# A nanobody against a DUF3489 domain-containing protein from Rhodobacterales

Target sequence: MTNTDIQTANGVSATKAVSPKTTRAAQLRQMLTRKSGATIAQIQLAFAWQPHTARAAISSLRKAGAVVERSDTPKGSVYRIVQEDVPQ

Starting nanobody, numbered sequentially like the target: QVQLQESGGGLVQAGGSLRLSCAASGSIDSLDAMGWYRQAPGKQRELVAHSDSDGYAEYADSVKGRFTISRDNAKNTVYLQMNSLKPEDTAVYYCNAIRFDDSLNAYDYWGQGTQVTVSS

The predicted pose of the binder on its target:
Amino acid sequence: MTNTDIQTANGVSATKAVSPKTTRAAQLRQMLTRKSGATIAQIQLAFAWQPHTARAAISSLRKAGAVVERSDTPKGSVYRIVQEDVPQ
Amino acid sequence: QVQLQESGGGLVQAGGSLRLSCAASGSIDSLDAMGWYRQAPGKQRELVAHSDSDGYAEYADSVKGRFTISRDNAKNTVYLQMNSLKPEDTAVYYCNAIRFDDSLNAYDYWGQGTQVTVSS
């Protein structure tokens, strides 16, 4: 690949993968379902939100029925979705 | 559409107090957060205080200990108690509300602003 081909292939691949299947709500729930949960800072970075906007989004999930726990750590509050055990 | 109506601004001497109120109206469900920003002439709009429905209150460092935000969620109303006012608190104060839809799209609503002037 020479320097003259900087833009040729990259534009095509960017149009397909980005938008399709995962809503922002599903993305936030996925993030909070992890064992480690997420801090406000991590949520801010993932969605390009201000801190109070990130907290408002968590409020919206609770209104939709999610059980979201907050744990206070030295690095800040960590939010995690509590789920019931599912037998295998 | 959500409409925000501020009240309580005015002229006050340094060291004085004011209480701002902001009521939300319109055909909309409960708001996810409400708060206050301010903008002084020639400066960018800055956060003053914000409160979520979980009861967490966030304050700018410059107002901590002097300002207190509170909410009445049943009335979709937010208050800002401003004590020990300083000339540098002079600004237009804007009410802000945030609502998320089921797809987690954020909607910001802004009031018209209320002037607070603190004389020395």

All structures here are computed, and each effect on binding is a judgment drawn from the modelled interface rather than a measurement.

## The CDR3 and CDR2 loops

The first design is mutant F100I, and its predicted target binding is diminished. In CDR3, the F100 ring spans target W49, T53, A56, A57 and S60. Isoleucine keeps only the last three, the nanobody settles differently, and its S53 loses a hydrogen bond to target S59. This patch seems to need the ring's reach.

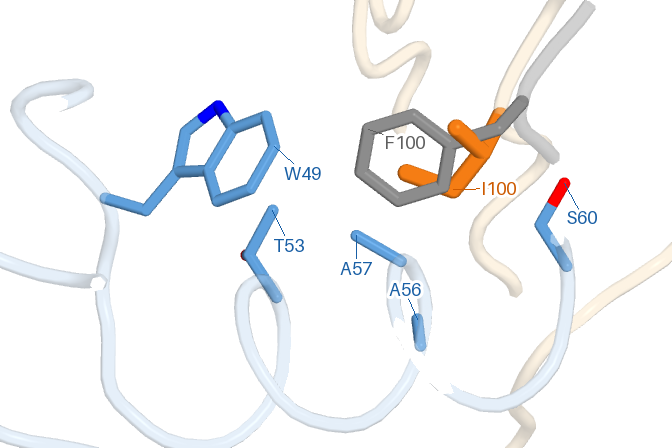
F100I beside target W49, T53, A56, A57 and S60, with the old side chain gray, the new one orange and target residues blue. Dashes in these pictures mark polar contacts in a single prediction; only those that persist from model to model count as bonds in the text.

As a variant of the current lead, still the starting nanobody, S103Q is predicted to bind about equally well. Either side chain only grazes target R24 and A25, suggesting a tolerant CDR3 position. Binder A33 picks up contact with target A56, but the swap is not kept.

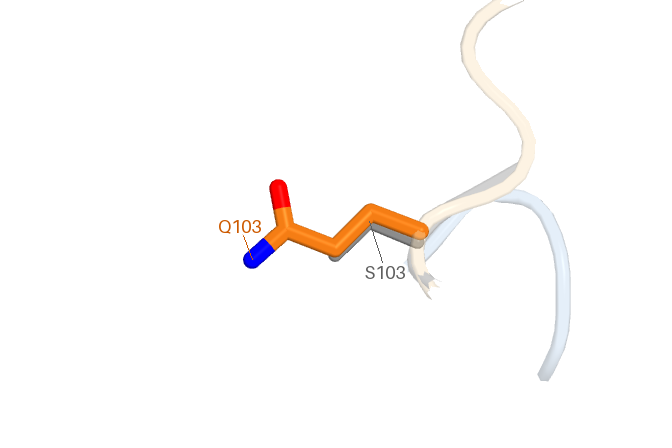
S103Q, with no target residue close enough to draw.

Here's my read on D52T + E58D: probably a loss in predicted affinity. In CDR2, D52 rests against target R55, and E58 brushes target P51 and H52. The variant cannot be placed reliably, so I can neither describe new contacts nor divide the blame.

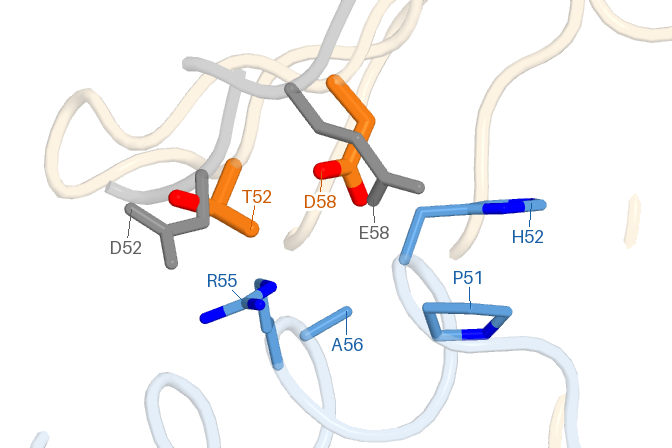
D52T + E58D near target P51, H52, R55 and A56.

With mutant S53G, modelled binding is diminished. The CDR2 serine hydrogen-bonds to target S59, whereas glycine has no hydroxyl and hardly reaches it. That bond is the likely cost, perhaps along with a floppier loop.

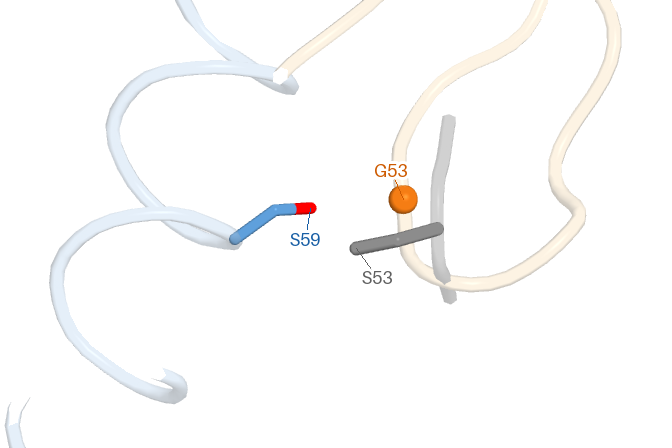
S53G beside target S59.

Against the current lead, A106E is predicted to be a stronger binder. This CDR3 alanine has no stable contact, glutamate only skims target T53, and binder F100 lets go of target S60. The contacts don't explain the gain, but A106E becomes the current lead.

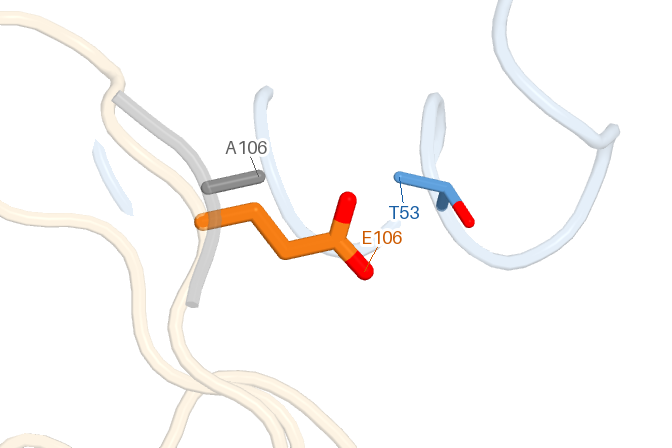
A106E beside target T53.

## Along the target helix from P51 to K63

My read on I98D: probably a large loss in computed affinity. I98 in CDR3 lies against target A56, and with aspartate no dependable binding mode emerges. I suspect the cost of burying a charge against a methyl group that cannot replace its water.

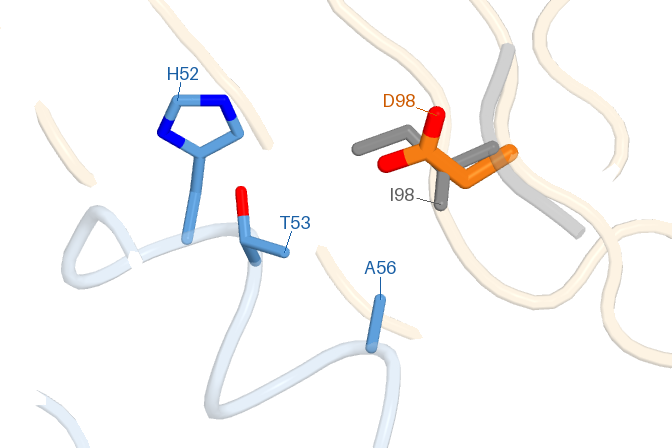
I98D, laid onto the earlier design's pose, near target H52, T53 and A56.

For mutant D54P, predicted binding is sharply diminished. D54 in CDR2 forms salt bridges with target R62 and R70, while proline holds no lasting contact. Binder S30 and D32 also lose hydrogen bonds to target K63 and S59, and new contacts elsewhere don't compensate. Lost charge and a constrained backbone could both contribute.

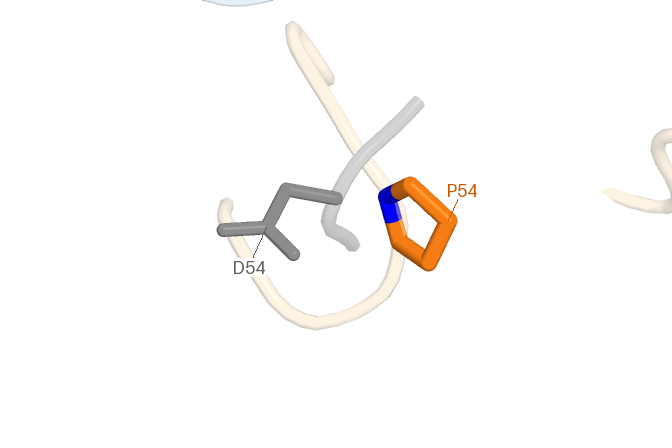
D54P, with the old binder laid onto the new pose and no target residue close enough to draw.

As a variant of the current lead, E58D alone is expected to bind more strongly. Here glutamate touches target P51 and hydrogen-bonds to the backbone of target H52. Aspartate instead nestles against target H52 and R55 and forms a salt bridge with the arginine, so the shorter side chain apparently places its charge better. E58D joins A106E in the current lead. This casts suspicion on D52T in the earlier pair, though the background differed.

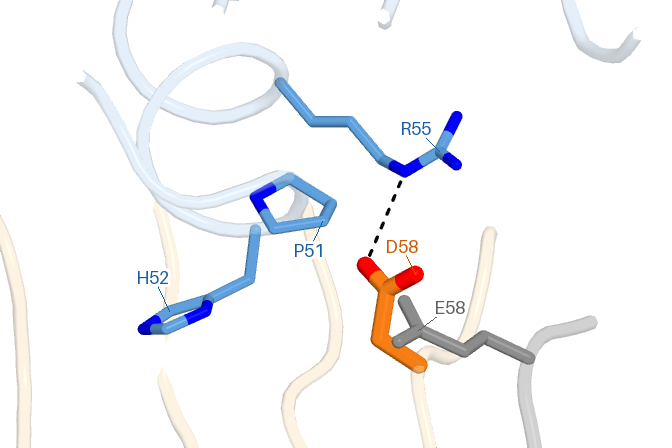
E58D beside target P51, H52 and R55.

Here's my read on D32S + N105Y: probably a steep drop in predicted affinity. D32 in CDR1 lies along target A56, S59 and S60, hydrogen-bonding to S59 and the S60 backbone and forming a salt bridge with target K63. Serine keeps only the A56 contact, and the nanobody repositions. CDR3 position 105 has no stable contact either way, so I suspect D32S, though it isn't tested alone.

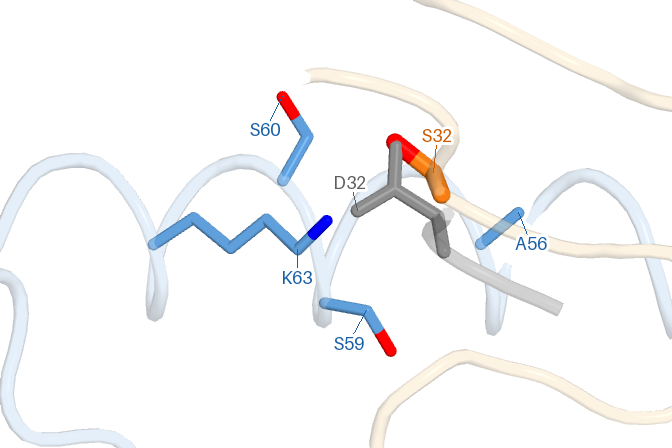
D32S beside target A56, S59, S60 and K63.

In mutant D58A + S103W, modelled binding is greatly diminished. Alanine gives up both target H52 and the salt bridge to target R55. Tryptophan reaches target T23, where serine only grazed R24. The missing carboxylate is the likelier cause, but the bulky ring may share responsibility.

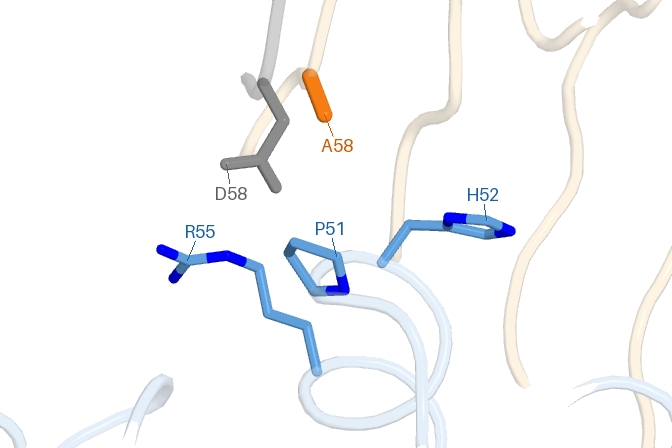
D58A beside target P51, H52 and R55.

## CDR3 from L104 onward

Relative to the current lead, L104D is predicted to be a much weaker binder. Leucine sits against target R24, A25 and L28, and the aspartate variant finds no convincing placement. Despite the arginine, this patch seems to offer mainly nonpolar surface, a poor home for a carboxylate.

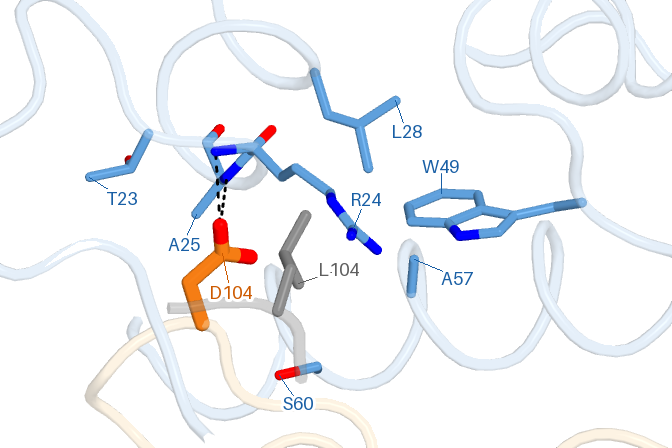
L104D among target T23, R24, A25, L28, W49, A57 and S60.

My read on E106T + Y107N: probably a large loss in modelled affinity. Position 106 still just skims target T53, and 107 makes no stable contact before or after. Binder I98 leaves target A56 while L104 reaches target W49. The loop may be rearranging, but these contacts explain little and single out neither swap.

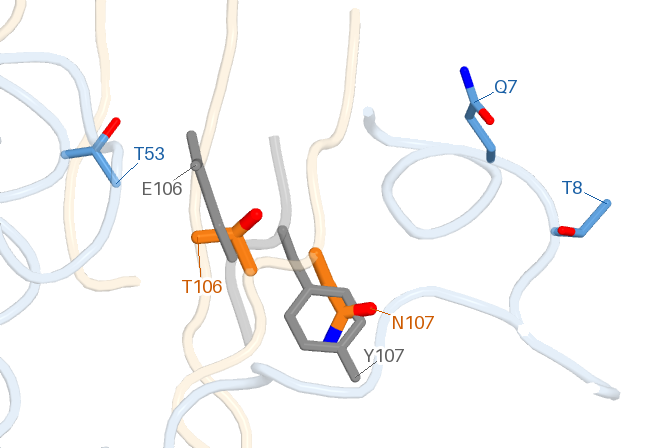
E106T + Y107N near target Q7, T8 and T53.

With mutant L104F, predicted binding is strongly diminished. Phenylalanine keeps target R24, A25 and L28 and adds W49, A57 and L61, so the design touches more yet fares worse. Taken with L104D, this suggests a site that selects for leucine's size and shape as well as its hydrophobicity.

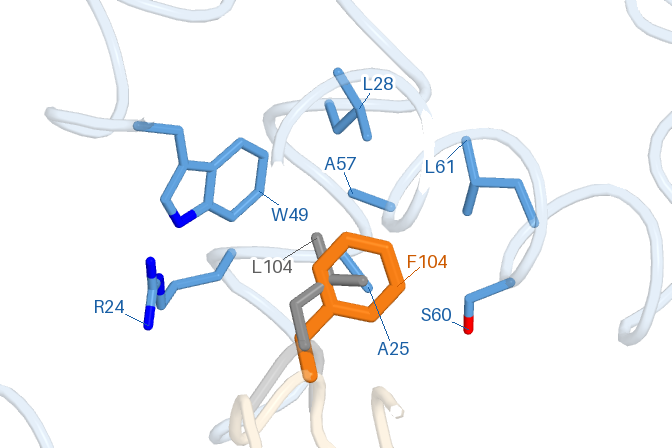
L104F among target R24, A25, L28, W49, A57, S60 and L61.

As a variant of the current lead, D108E is expected to be a weaker binder. Neither acid engages the target steadily, but the nanobody sits differently and its D58 loses contact with target H52. The effect looks indirect, perhaps through the shape of the CDR3 base.

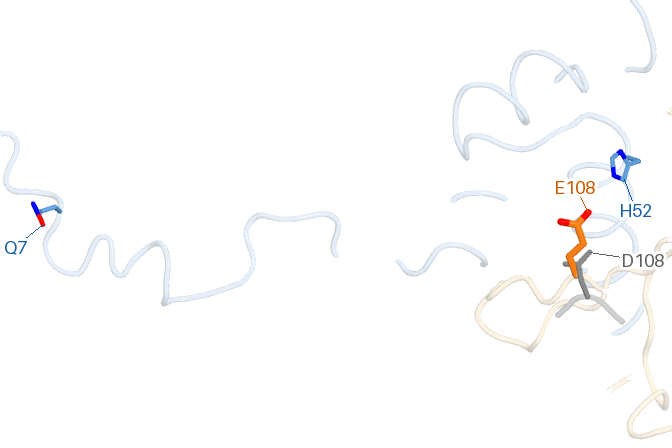
D108E near target Q7 and H52.

## CDR1 and the face around target R55

Here's my read on D32Q + D58Y: probably a major loss in predicted affinity. The swaps remove the acids that pair with target K63 and R55, and no trustworthy complex results. Neutral, larger residues plausibly cannot replace those salt bridges, though their separate costs are unknown.

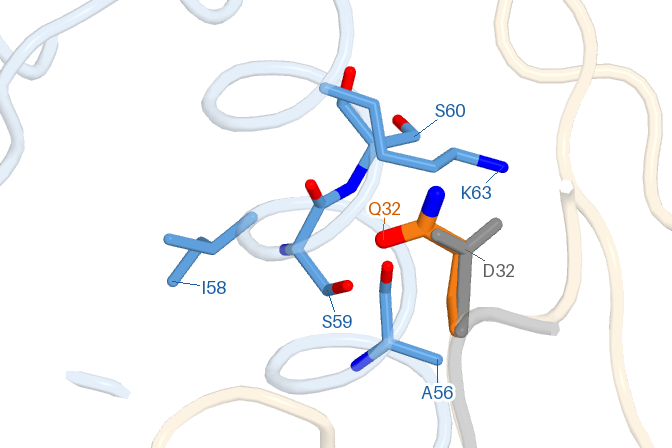
D32Q, laid onto the earlier design's pose, near target A56, I58, S59, S60 and K63.

For mutant A33M + D108E, computed binding is greatly diminished. In CDR1, A33 touches target A56, and methionine extends to target H52 as well. Framework Y37 and L47 lose their hold on that histidine, as does D58, while E108 still has no partner. D108E alone costs less, so methionine probably adds harm by crowding the histidine.

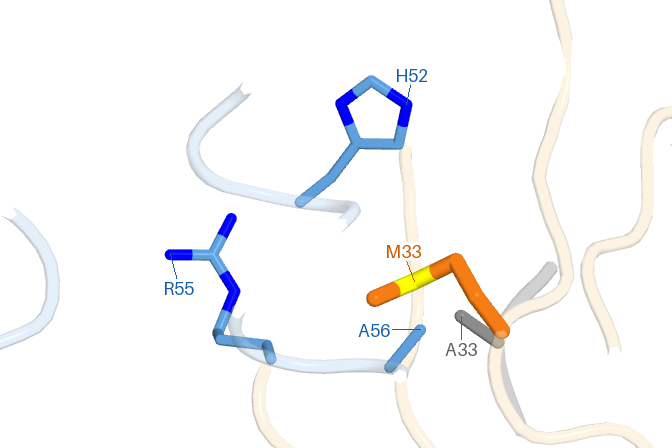
A33M beside target H52, R55 and A56.

Against the current lead, A33G + S103L is predicted to be a stronger binder. Glycine gives up the contact with target A56, and leucine, like serine, only brushes target R24. Extra room at 33 would fit the methionine result, but the contacts don't explain the gain, and neither swap can claim it alone. Both enter the current lead.

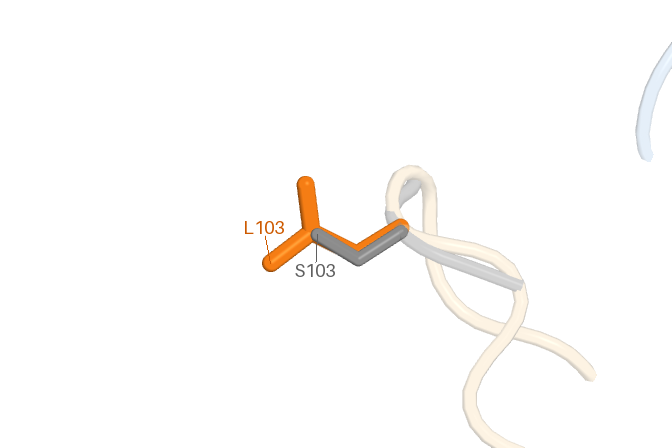
S103L, with no target residue close enough to draw.

My read on D52T + R99Q: probably a loss in modelled affinity. Threonine still leans on target R55 but lacks aspartate's charge, and binder D54 loses its salt bridge to target R70. In CDR3, glutamine drops R99's faint contact with target K63. D52T has now featured in two losing pairs, which is suggestive without isolating it.

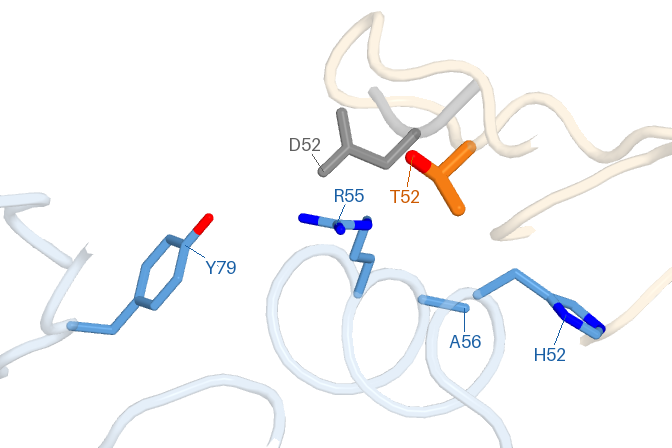
D52T near target H52, R55, A56 and Y79.

## What this target wants

The best design is A33G + E58D + S103L + A106E, with a confidently modelled interface and far better predicted binding than the start.

Its sequence: QVQLQESGGGLVQAGGSLRLSCAASGSIDSLDGMGWYRQAPGKQRELVAHSDSDGYADYADSVKGRFTISRDNAKNTVYLQMNSLKPEDTAVYYCNAIRFDDLLNEYDYWGQGTQVTVSS

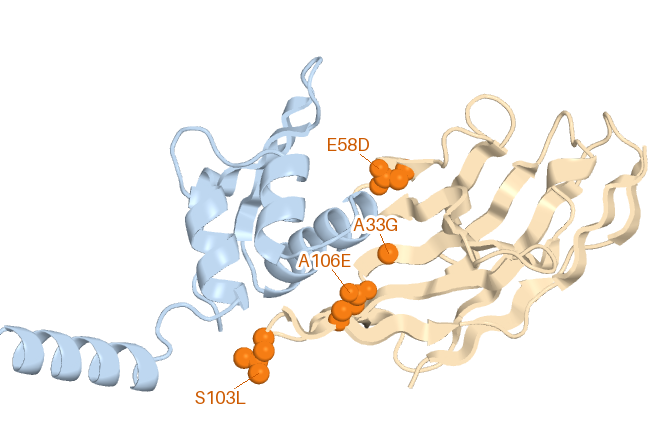
The final complex, with the target pale blue, the binder pale orange and side chains that differ from the start as orange spheres.

The predictions favor short acids facing the target's basic residues: binder D32 for K63, D54 for R62 and R70, and D58 for R55. Binder D52, also beside target R55, is probably worth keeping, and the S53 hydroxyl suits target S59. Framework Y37 and L47 and CDR2 H50 surround target H52, though none is varied here.

In CDR3, they favor well-fitted nonpolar side chains: I98 against target A56, an aromatic F100 across target W49, T53, A56 and A57, and L104 against target R24, A25 and L28. They also prefer E106, D108 and the pairing of G33 with L103, for reasons direct contacts leave unclear.

The predictions argue against removing the salt-bridging acids, putting charge at binder positions 98 or 104, shrinking 100, or adding bulk at 33 or 104, even when the larger side chain touches more of the target.